The target is a DUF2513 domain-containing protein from Microvirga.

Target sequence: MKRDMDLVRNLLLEIEASEKPALYISDLISADRLNGIDQPTIELHLKLLIEAGLIDANQKQGSSTVGGWYVRRLTWDGHEFLDTMRDPEIWRKTKEGASAAGSWSIAALKEIGTALLKAKVQSVLGIEPS

Starting binder: SLAEELLAKWEQIESLKRALRESPDMSEEEERELRAEWRRNWREFWRLLRRLERERRRRRRRRRRS

The predicted pose of the binder on its target:
Amino acid sequence: MKRDMDLVRNLLLEIEASEKPALYISDLISADRLNGIDQPTIELHLKLLIEAGLIDANQKQGSSTVGGWYVRRLTWDGHEFLDTMRDPEIWRKTKEGASAAGSWSIAALKEIGTALLKAKVQSVLGIEPS
Amino acid sequence: SLAEELLAKWEQIESLKRALRESPDMSEEEERELRAEWRRNWREFWRLLRRLERERRRRRRRRRRS
């Protein structure tokens, strides 16, 4: 299973948009934003998001039942990640920076995206780093 | 000015982040209110940033034509 930077962002968007008290794996699989992405790939990214502290979710240990995952909400770090990289230009540049390194992590995406947002703010204010 | 408004909003977002970290036993009602406030502040932040970006582009075009 391959890690996908866009899936990270799209999962956060889907969780943010939900009005349900919790999302199950079946809800995520059926979401238009996540169309064509298989369940093992979604589960991999949910685990990455939990490990990075961006979502509040649980996986039922040792269960093979349908809905072994449930996702309640974004954490505050999850909201910040998404809002920082909500702008398509910042997201594109964040992905470019991470790809140049040959591999990526959610921590790296956050670090790059945060730096790019700060640079954009400085640019529009006319403050350039020397 | 628009620049002062942007910086003030940026500072307000940082203040909200600190408040969230310092209030771990928040009630569900309090959390819902802070999530709404968070969303409003980020929406306004992006609105100000976009507007200032457009004004900066207009000023550059005027200078290049003078």
């Amino acid at each position: 299973m391959k890690r996908d930077m866009d899936l990270v962002r799209n999962l956060l968007l889907e969780i943010e948009a939900s009005e349900k008290p919790a999302l199950y794996i079946s809800d995520l699989i059926s979401a238009d934003r996540l169309n064509g992405i298989d369940q093992p790939t979604i589960e991999l990214h949910l685990k990455l998001l939990i490990e990075a502290g961006l979502i509040d979710a649980n996986q039922k240990q040792g269960s093979s039942t349908v809905g072994g995952w449930y996702v309640r909400r974004l954490t505050w770090d999850g909201h910040e990640f998404l809002d920082t990289m909500r702008d398509p230009e910042i997201w594109r540049k964040t992905k470019e920076g991470a790809s140049a390194a040959g591999s990526w992590s959610i921590a790296a995406l956050k670090e790059i995206g945060t730096a790019l947002l700060k640079a954009k703010v400085q640019s529009v204010l006319g403050i350039e780093p020397s | 000015s628009l620049a002062e408004e942007l910086l003030a909003k940026w500072e307000q977002i940082e203040s909200l982040k600190r408040a969230l970290r310092e209030s771990p036993d928040m009630s569900e009602e309090e959390e819902r209110e802070l999530r709404a406030e968070w969303r409003r502040n980020w929406r306004e932040f992006w609105r100000l940033l976009r507007r200032l970006e457009r004004e900066r582009r207009r000023r550059r075009r005027r200078r290049r034509r003078s």

All structures and binding outcomes here are computed predictions, and none has been checked by experiment.

The first step is Leu52Arg, in the binder's second helix, where the leucine rests against the target's Val124. The result is a large predicted loss. With arginine there, the binder can no longer be placed reliably on the target. A plausible reason is that a charged side chain makes a poor partner for the nonpolar valine. The starting design remains the current lead.

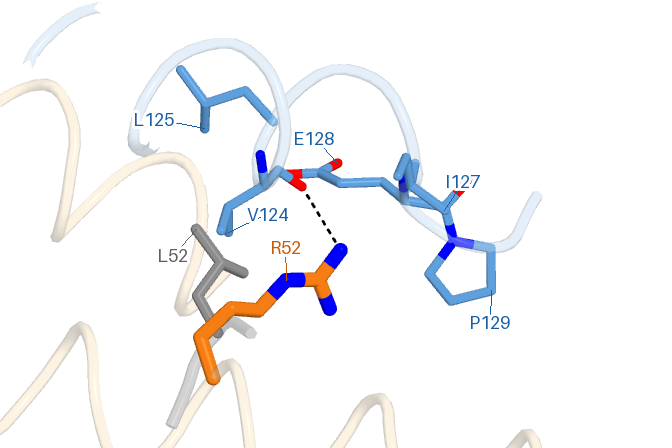
Leu52Arg, with the old side chain in gray, the new one in orange, and target residues Val124, Leu125, Ile127, Glu128 and Pro129 in blue. Here and below, any dashes link polar atoms that lie close in one sampled model; the text counts only contacts that most of the models share.

Lys17Tyr, in the first helix, replaces a lysine that lies against the target's Glu80 and forms a salt bridge with it. This is expected to hurt. The tyrosine touches target residues Trp76, Asp77 and Glu80 and hydrogen bonds to Asp77, while the binder's Glu31 gains contact with Trp76. These additions apparently do not make up for losing a positive charge beside an acidic patch.

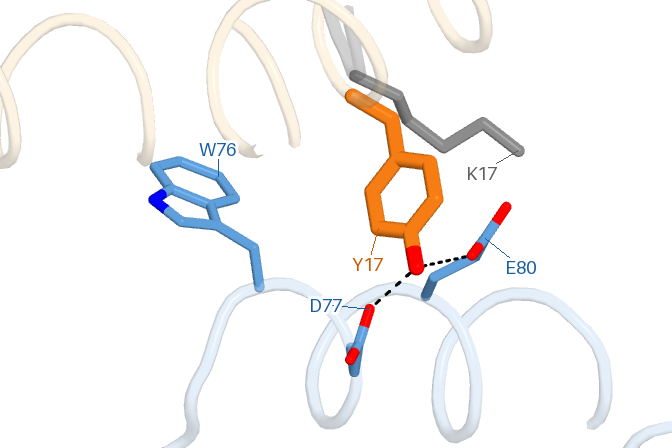
Lys17Tyr beside the target's Trp76, Asp77 and Glu80.

Next comes Arg35Gln, in the second helix. The arginine leans on the target's Trp76 and hydrogen bonds to its His79 and Leu74 backbone, but also sits near its positively charged Arg73. Predicted binding is essentially unchanged, so arginine stays. Glutamine keeps only the Trp76 contact, and the binder's Arg39 gains a salt bridge to target Asp83. That bridge and reduced charge repulsion may offset the lost hydrogen bonds.

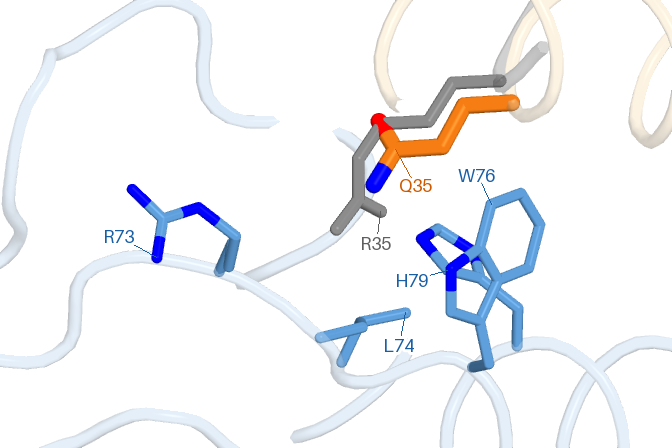
Arg35Gln with target residues Arg73, Leu74, Trp76 and His79.

Leu6Arg changes a first-helix leucine that sits against the target's Leu125. It is expected to hurt badly, and no dependable bound arrangement emerges. As at binder position 52, the likely problem is a charge placed against the hydrophobic end of this target helix.

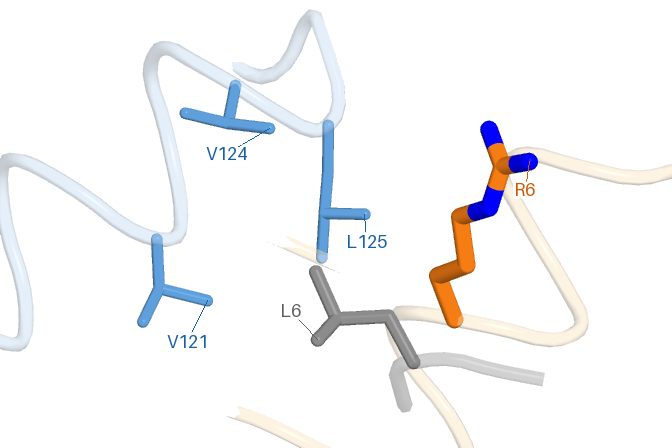
Leu6Arg near the target's Val121, Val124 and Leu125.

In the second helix, Leu49Phe replaces a leucine nestled among target residues Lys120, Val121 and Val124. A large predicted loss follows. The phenylalanine contacts only Lys120. Binder residues Arg39 and Trp46 pick up contacts, but the polar links from the binder's Arg35, Trp38 and Arg50 to the target's His79, Asp83 and Asp87, respectively, disappear. In this version of the binder, the bulkier ring seems to disturb the fit well beyond its own site.

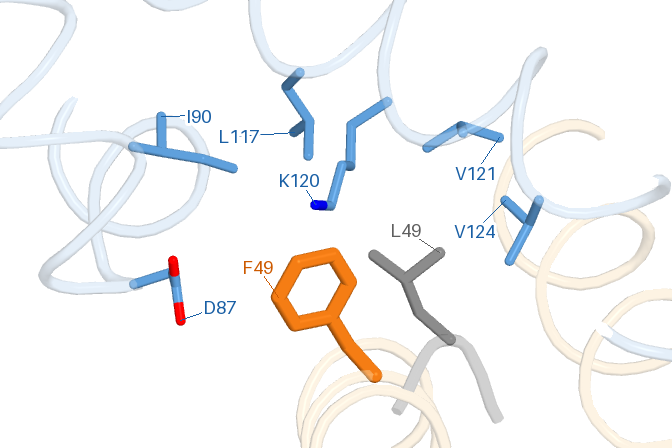
Leu49Phe among target residues including Leu117, Lys120, Val121 and Val124.

One position along, Arg50Val replaces an arginine that forms a salt bridge with the target's Asp87. This step comes out as a predicted loss. Valine makes no lasting contact with the target, and the hydrogen bond from binder Trp38 to target Asp83 also goes. A short, nonpolar side chain probably has no way to engage the aspartate.

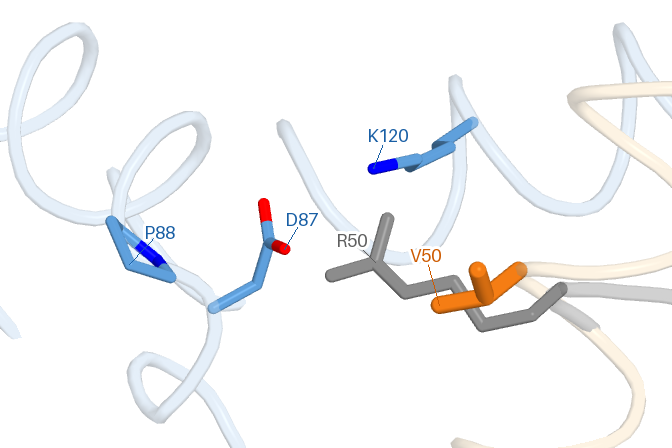
Arg50Val with the target's Asp87, Pro88 and Lys120.

Leu20Val shortens a first-helix side chain that touches the target's Trp76. The substitution is expected to help, and it is carried forward in the current lead. Valine touches the same tryptophan, so the contacts alone do not explain the gain. A smaller residue may simply fit more comfortably beside the ring.

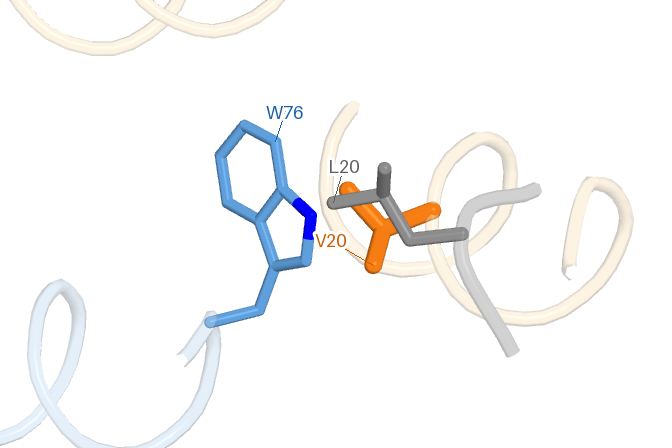
Leu20Val next to the target's Trp76.

With Val20 in place, Leu49Phe is tried again, replacing the leucine that meets target residues Lys120, Val121 and Val124. This time the prediction hardly moves, and leucine is retained. The ring reaches Lys120 and Val124, and the wider disruption seen earlier is absent. The cost of a substitution can evidently depend on the rest of the binder, even on a distant residue.

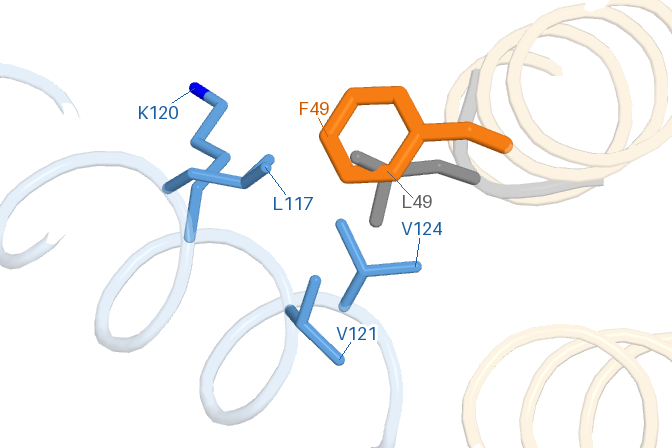
Leu49Phe with target residues Leu117, Lys120, Val121 and Val124.

Glu31Asp trims a second-helix glutamate that only grazes the target's Arg73 and Trp76. There is neither a predicted gain nor a loss, so the current lead stands. Aspartate forms a salt bridge with Arg73 and a hydrogen bond with Trp76. Such polar contacts may only just repay the cost of displacing water.

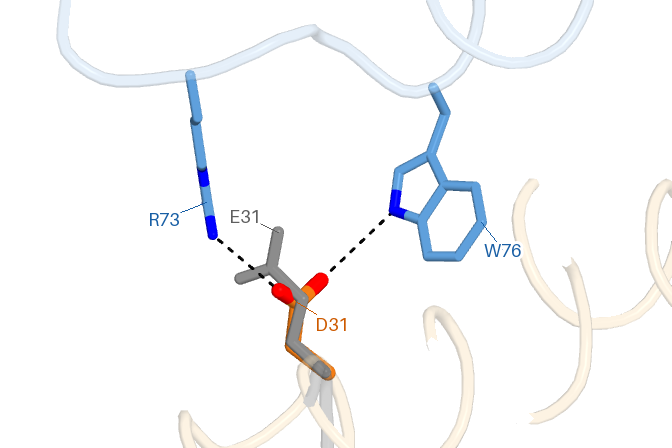
Glu31Asp beside the target's Arg73 and Trp76.

The next step is Arg35Ile, at an arginine that now simply rests on the target's Trp76. The predicted effect is neutral, and the substitution is not kept. Isoleucine preserves that contact, while the binder's Glu31 gains a hydrogen bond to the same tryptophan. This suggests that the positive charge at position 35 is dispensable.

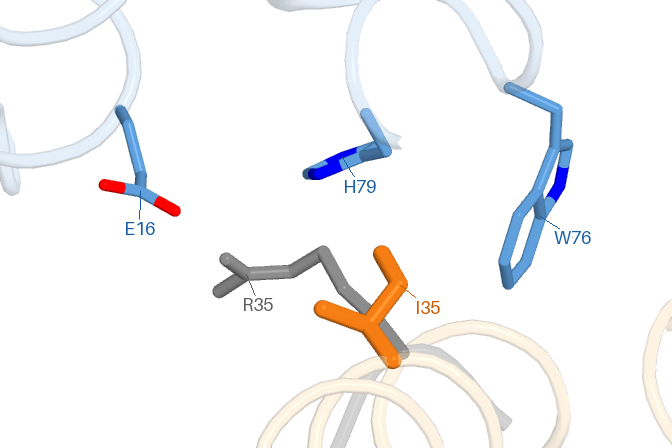
Arg35Ile with target residues Glu16, Trp76 and His79.

Leu49Tyr returns to the binder leucine lying against the target's Lys120, Val121 and Val124. Modelled binding stays level with the current lead, which keeps its leucine. Tyrosine touches only Lys120, while binder Leu6 loses target Leu125 and binder Glu53 loses target Val124. The contacts do not explain why this thinner packing is tolerated.

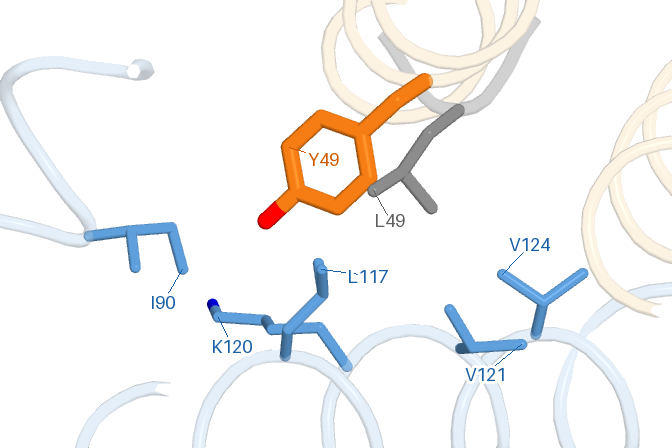
Leu49Tyr among the target's Ile90, Leu117, Lys120, Val121 and Val124.

Glu31Phe puts an aromatic ring in place of the glutamate that brushes target residues Arg73 and Trp76. It is expected to make little difference and is set aside. The ring lies against both residues, and binder Glu28 forms a salt bridge with Arg73. Meanwhile, binder Arg35 leaves Trp76 and hydrogen bonds to the backbone of target Glu16, so the ring may be exchanging one contact for another.

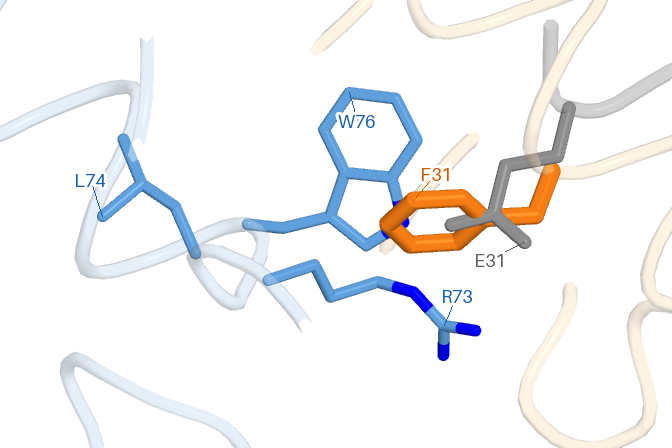
Glu31Phe near the target's Arg73, Leu74 and Trp76.

Val20Ala further shrinks the first-helix residue that touches the target's Trp76. The prediction is about the same, and valine stays. Alanine still reaches the tryptophan. Since it matches valine, and valine is a predicted gain over leucine, the position seems to suit a small side chain without rewarding further trimming.

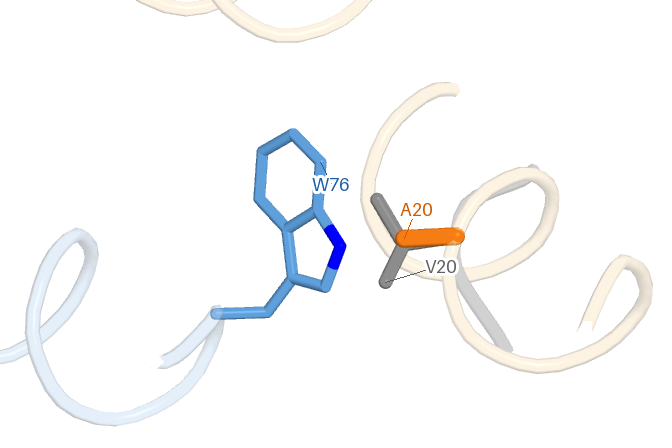
Val20Ala next to the target's Trp76.

Arg35Glu reverses the charge of the binder arginine resting on target Trp76. No clear change in binding is predicted, and the current lead holds. Glutamate forms a salt bridge with the target's Arg73 and hydrogen bonds to its Trp76 and His79. Elsewhere, binder Trp38 loses its hydrogen bond to target Asp83, binder Trp10 shifts from target Leu117 to Lys118, and binder Glu14 approaches the similarly charged target Glu80. The local benefits and distant costs may cancel.

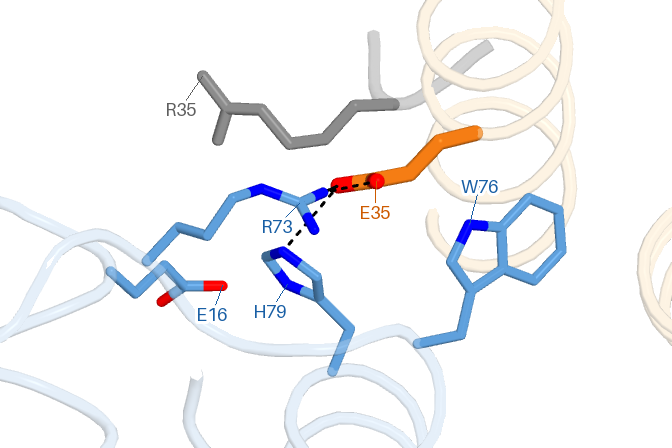
Arg35Glu with target residues Glu16, Arg73, Trp76 and His79.

In the middle of the second helix, Trp46Tyr replaces a tryptophan that hydrogen bonds to the backbone of the target's Asp83 and contacts its Asp87, Ile90 and Leu117. This is a predicted gain, and Tyr46 joins Val20 in the current lead. Tyrosine gives up Ile90 but keeps Asp87 and Leu117, and it hydrogen bonds to the backbones of both Asp83 and Thr84 on the target. Its hydroxyl probably suits this stretch of backbone better, while the ring preserves much of the packing.

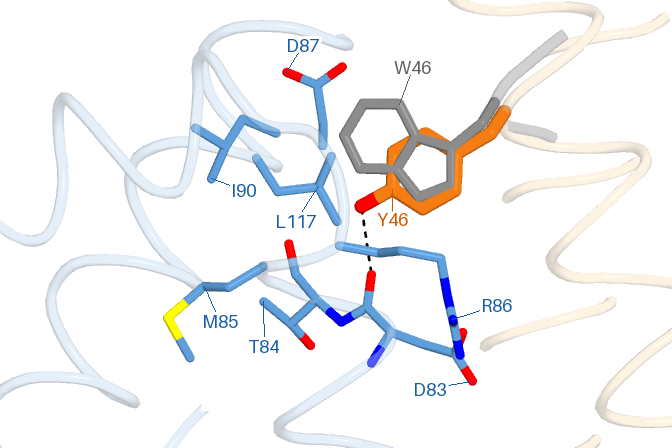
Trp46Tyr with target residues including Asp83, Thr84, Asp87, Ile90 and Leu117.

Arg50Tyr exchanges the arginine that pairs with the target's Asp87 for an uncharged aromatic residue. In predicted terms it is a tie, so arginine remains. Tyrosine lies against Asp87 and hydrogen bonds to it, though binder Trp42 loses target Thr84 and binder Tyr46 loses target Leu117. Taken with the valine result, this suggests that reaching Asp87 with a polar group matters more than carrying a charge.

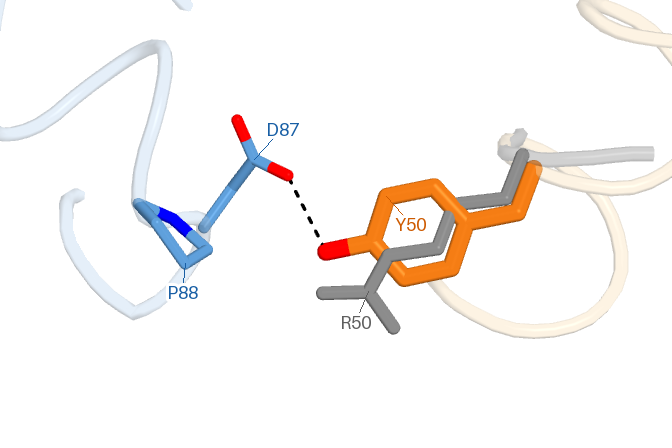
Arg50Tyr beside the target's Asp87 and Pro88.

Asn41Glu alters a second-helix residue with no persistent contact to the target. It is expected neither to help nor to hurt, and is not adopted. Glutamate does not engage the target either, which is probably why the added charge matters so little.

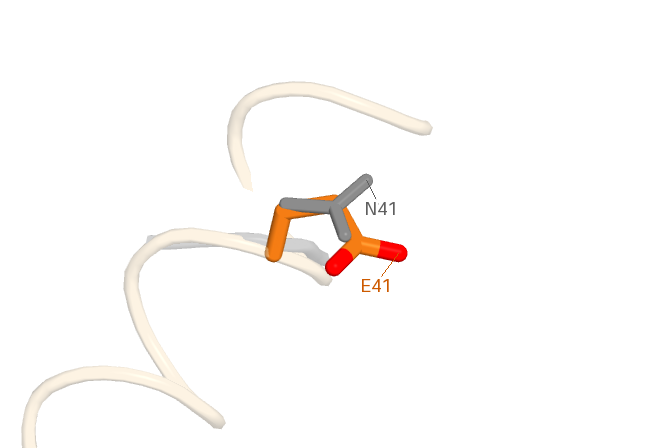
Asn41Glu, with no target residue near enough to be shown.

In the first helix, Ile13Val shortens another residue that has no regular partner on the target. Predicted binding holds steady, and isoleucine is kept. Valine also stays clear of the target. Binder Arg39 gains a salt bridge to target Glu16 and binder Arg56 a hydrogen bond to target Ser123, while binder Trp42 loses target Thr84. These look like minor rearrangements with no net effect.

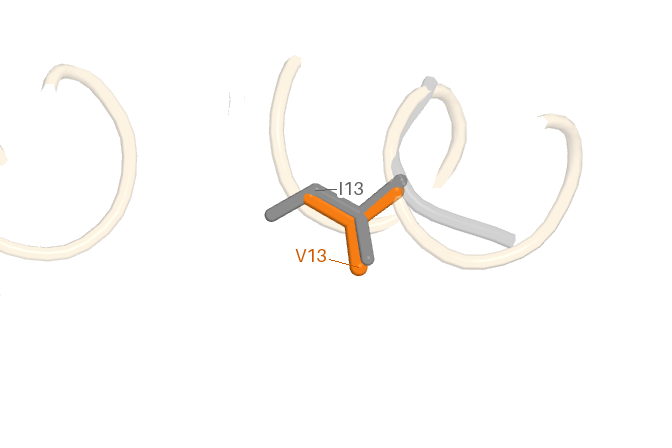
Ile13Val, with no target residue within drawing range.

Glu31Asp is now tried alongside Tyr46, in a binder whose glutamate rests on the target's Trp76. The predicted outcome is flat, so glutamate stays. Aspartate again makes a salt bridge to target Arg73 and a hydrogen bond to Trp76, while binder Tyr46 loses touch with target Leu117. In both backgrounds, extra polar contacts at this edge seem to add little.

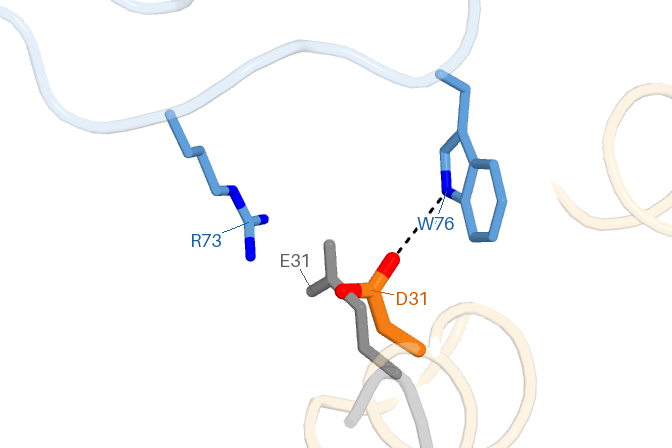
Glu31Asp with target residues Arg73 and Trp76.

The best design overall carries Leu20Val and Trp46Tyr. It shows a large predicted gain over the starting binder, and its interface is modelled with confidence.

Final binder: SLAEELLAKWEQIESLKRAVRESPDMSEEEERELRAEWRRNWREFYRLLRRLERERRRRRRRRRRS

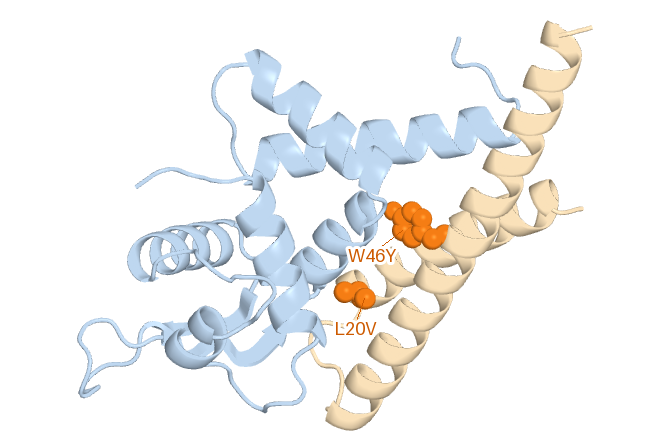
The final complex, with the target in pale blue, the binder in pale orange, and the Leu20Val and Trp46Tyr side chains as orange spheres.

For this target, the predictions favor a binder whose second helix presents a row of aromatic residues. Binder Trp38, Trp42, Phe45 and Tyr46, supported by Trp10, cover the target surface from Trp76 past Asp83 and Thr84 to Leu117 and Val121. Of these, only position 46 is varied, and there tyrosine, with its hydrogen bonds to the target backbone, is preferred to tryptophan. The importance of the others is inferred from their contacts.

Around the target's Val121, Val124 and Leu125, the predictions favor nonpolar side chains, with leucine at binder positions 6, 49 and 52. Arginine at 6 or 52 is best avoided. An aromatic ring at 49 brings no predicted gain and, depending on the background, can bring a large loss. Beside the target's Trp76, binder position 20 does best with a small nonpolar residue such as valine or alanine.

Among the polar contacts, the predictions favor lysine over tyrosine at binder position 17, facing target Glu80. At binder position 50 they favor a long hydrogen bond donor, arginine or tyrosine, that reaches target Asp87 where valine cannot. Binder positions 31 and 35 accept very different side chains, and the added contacts seen there are not expected to strengthen binding.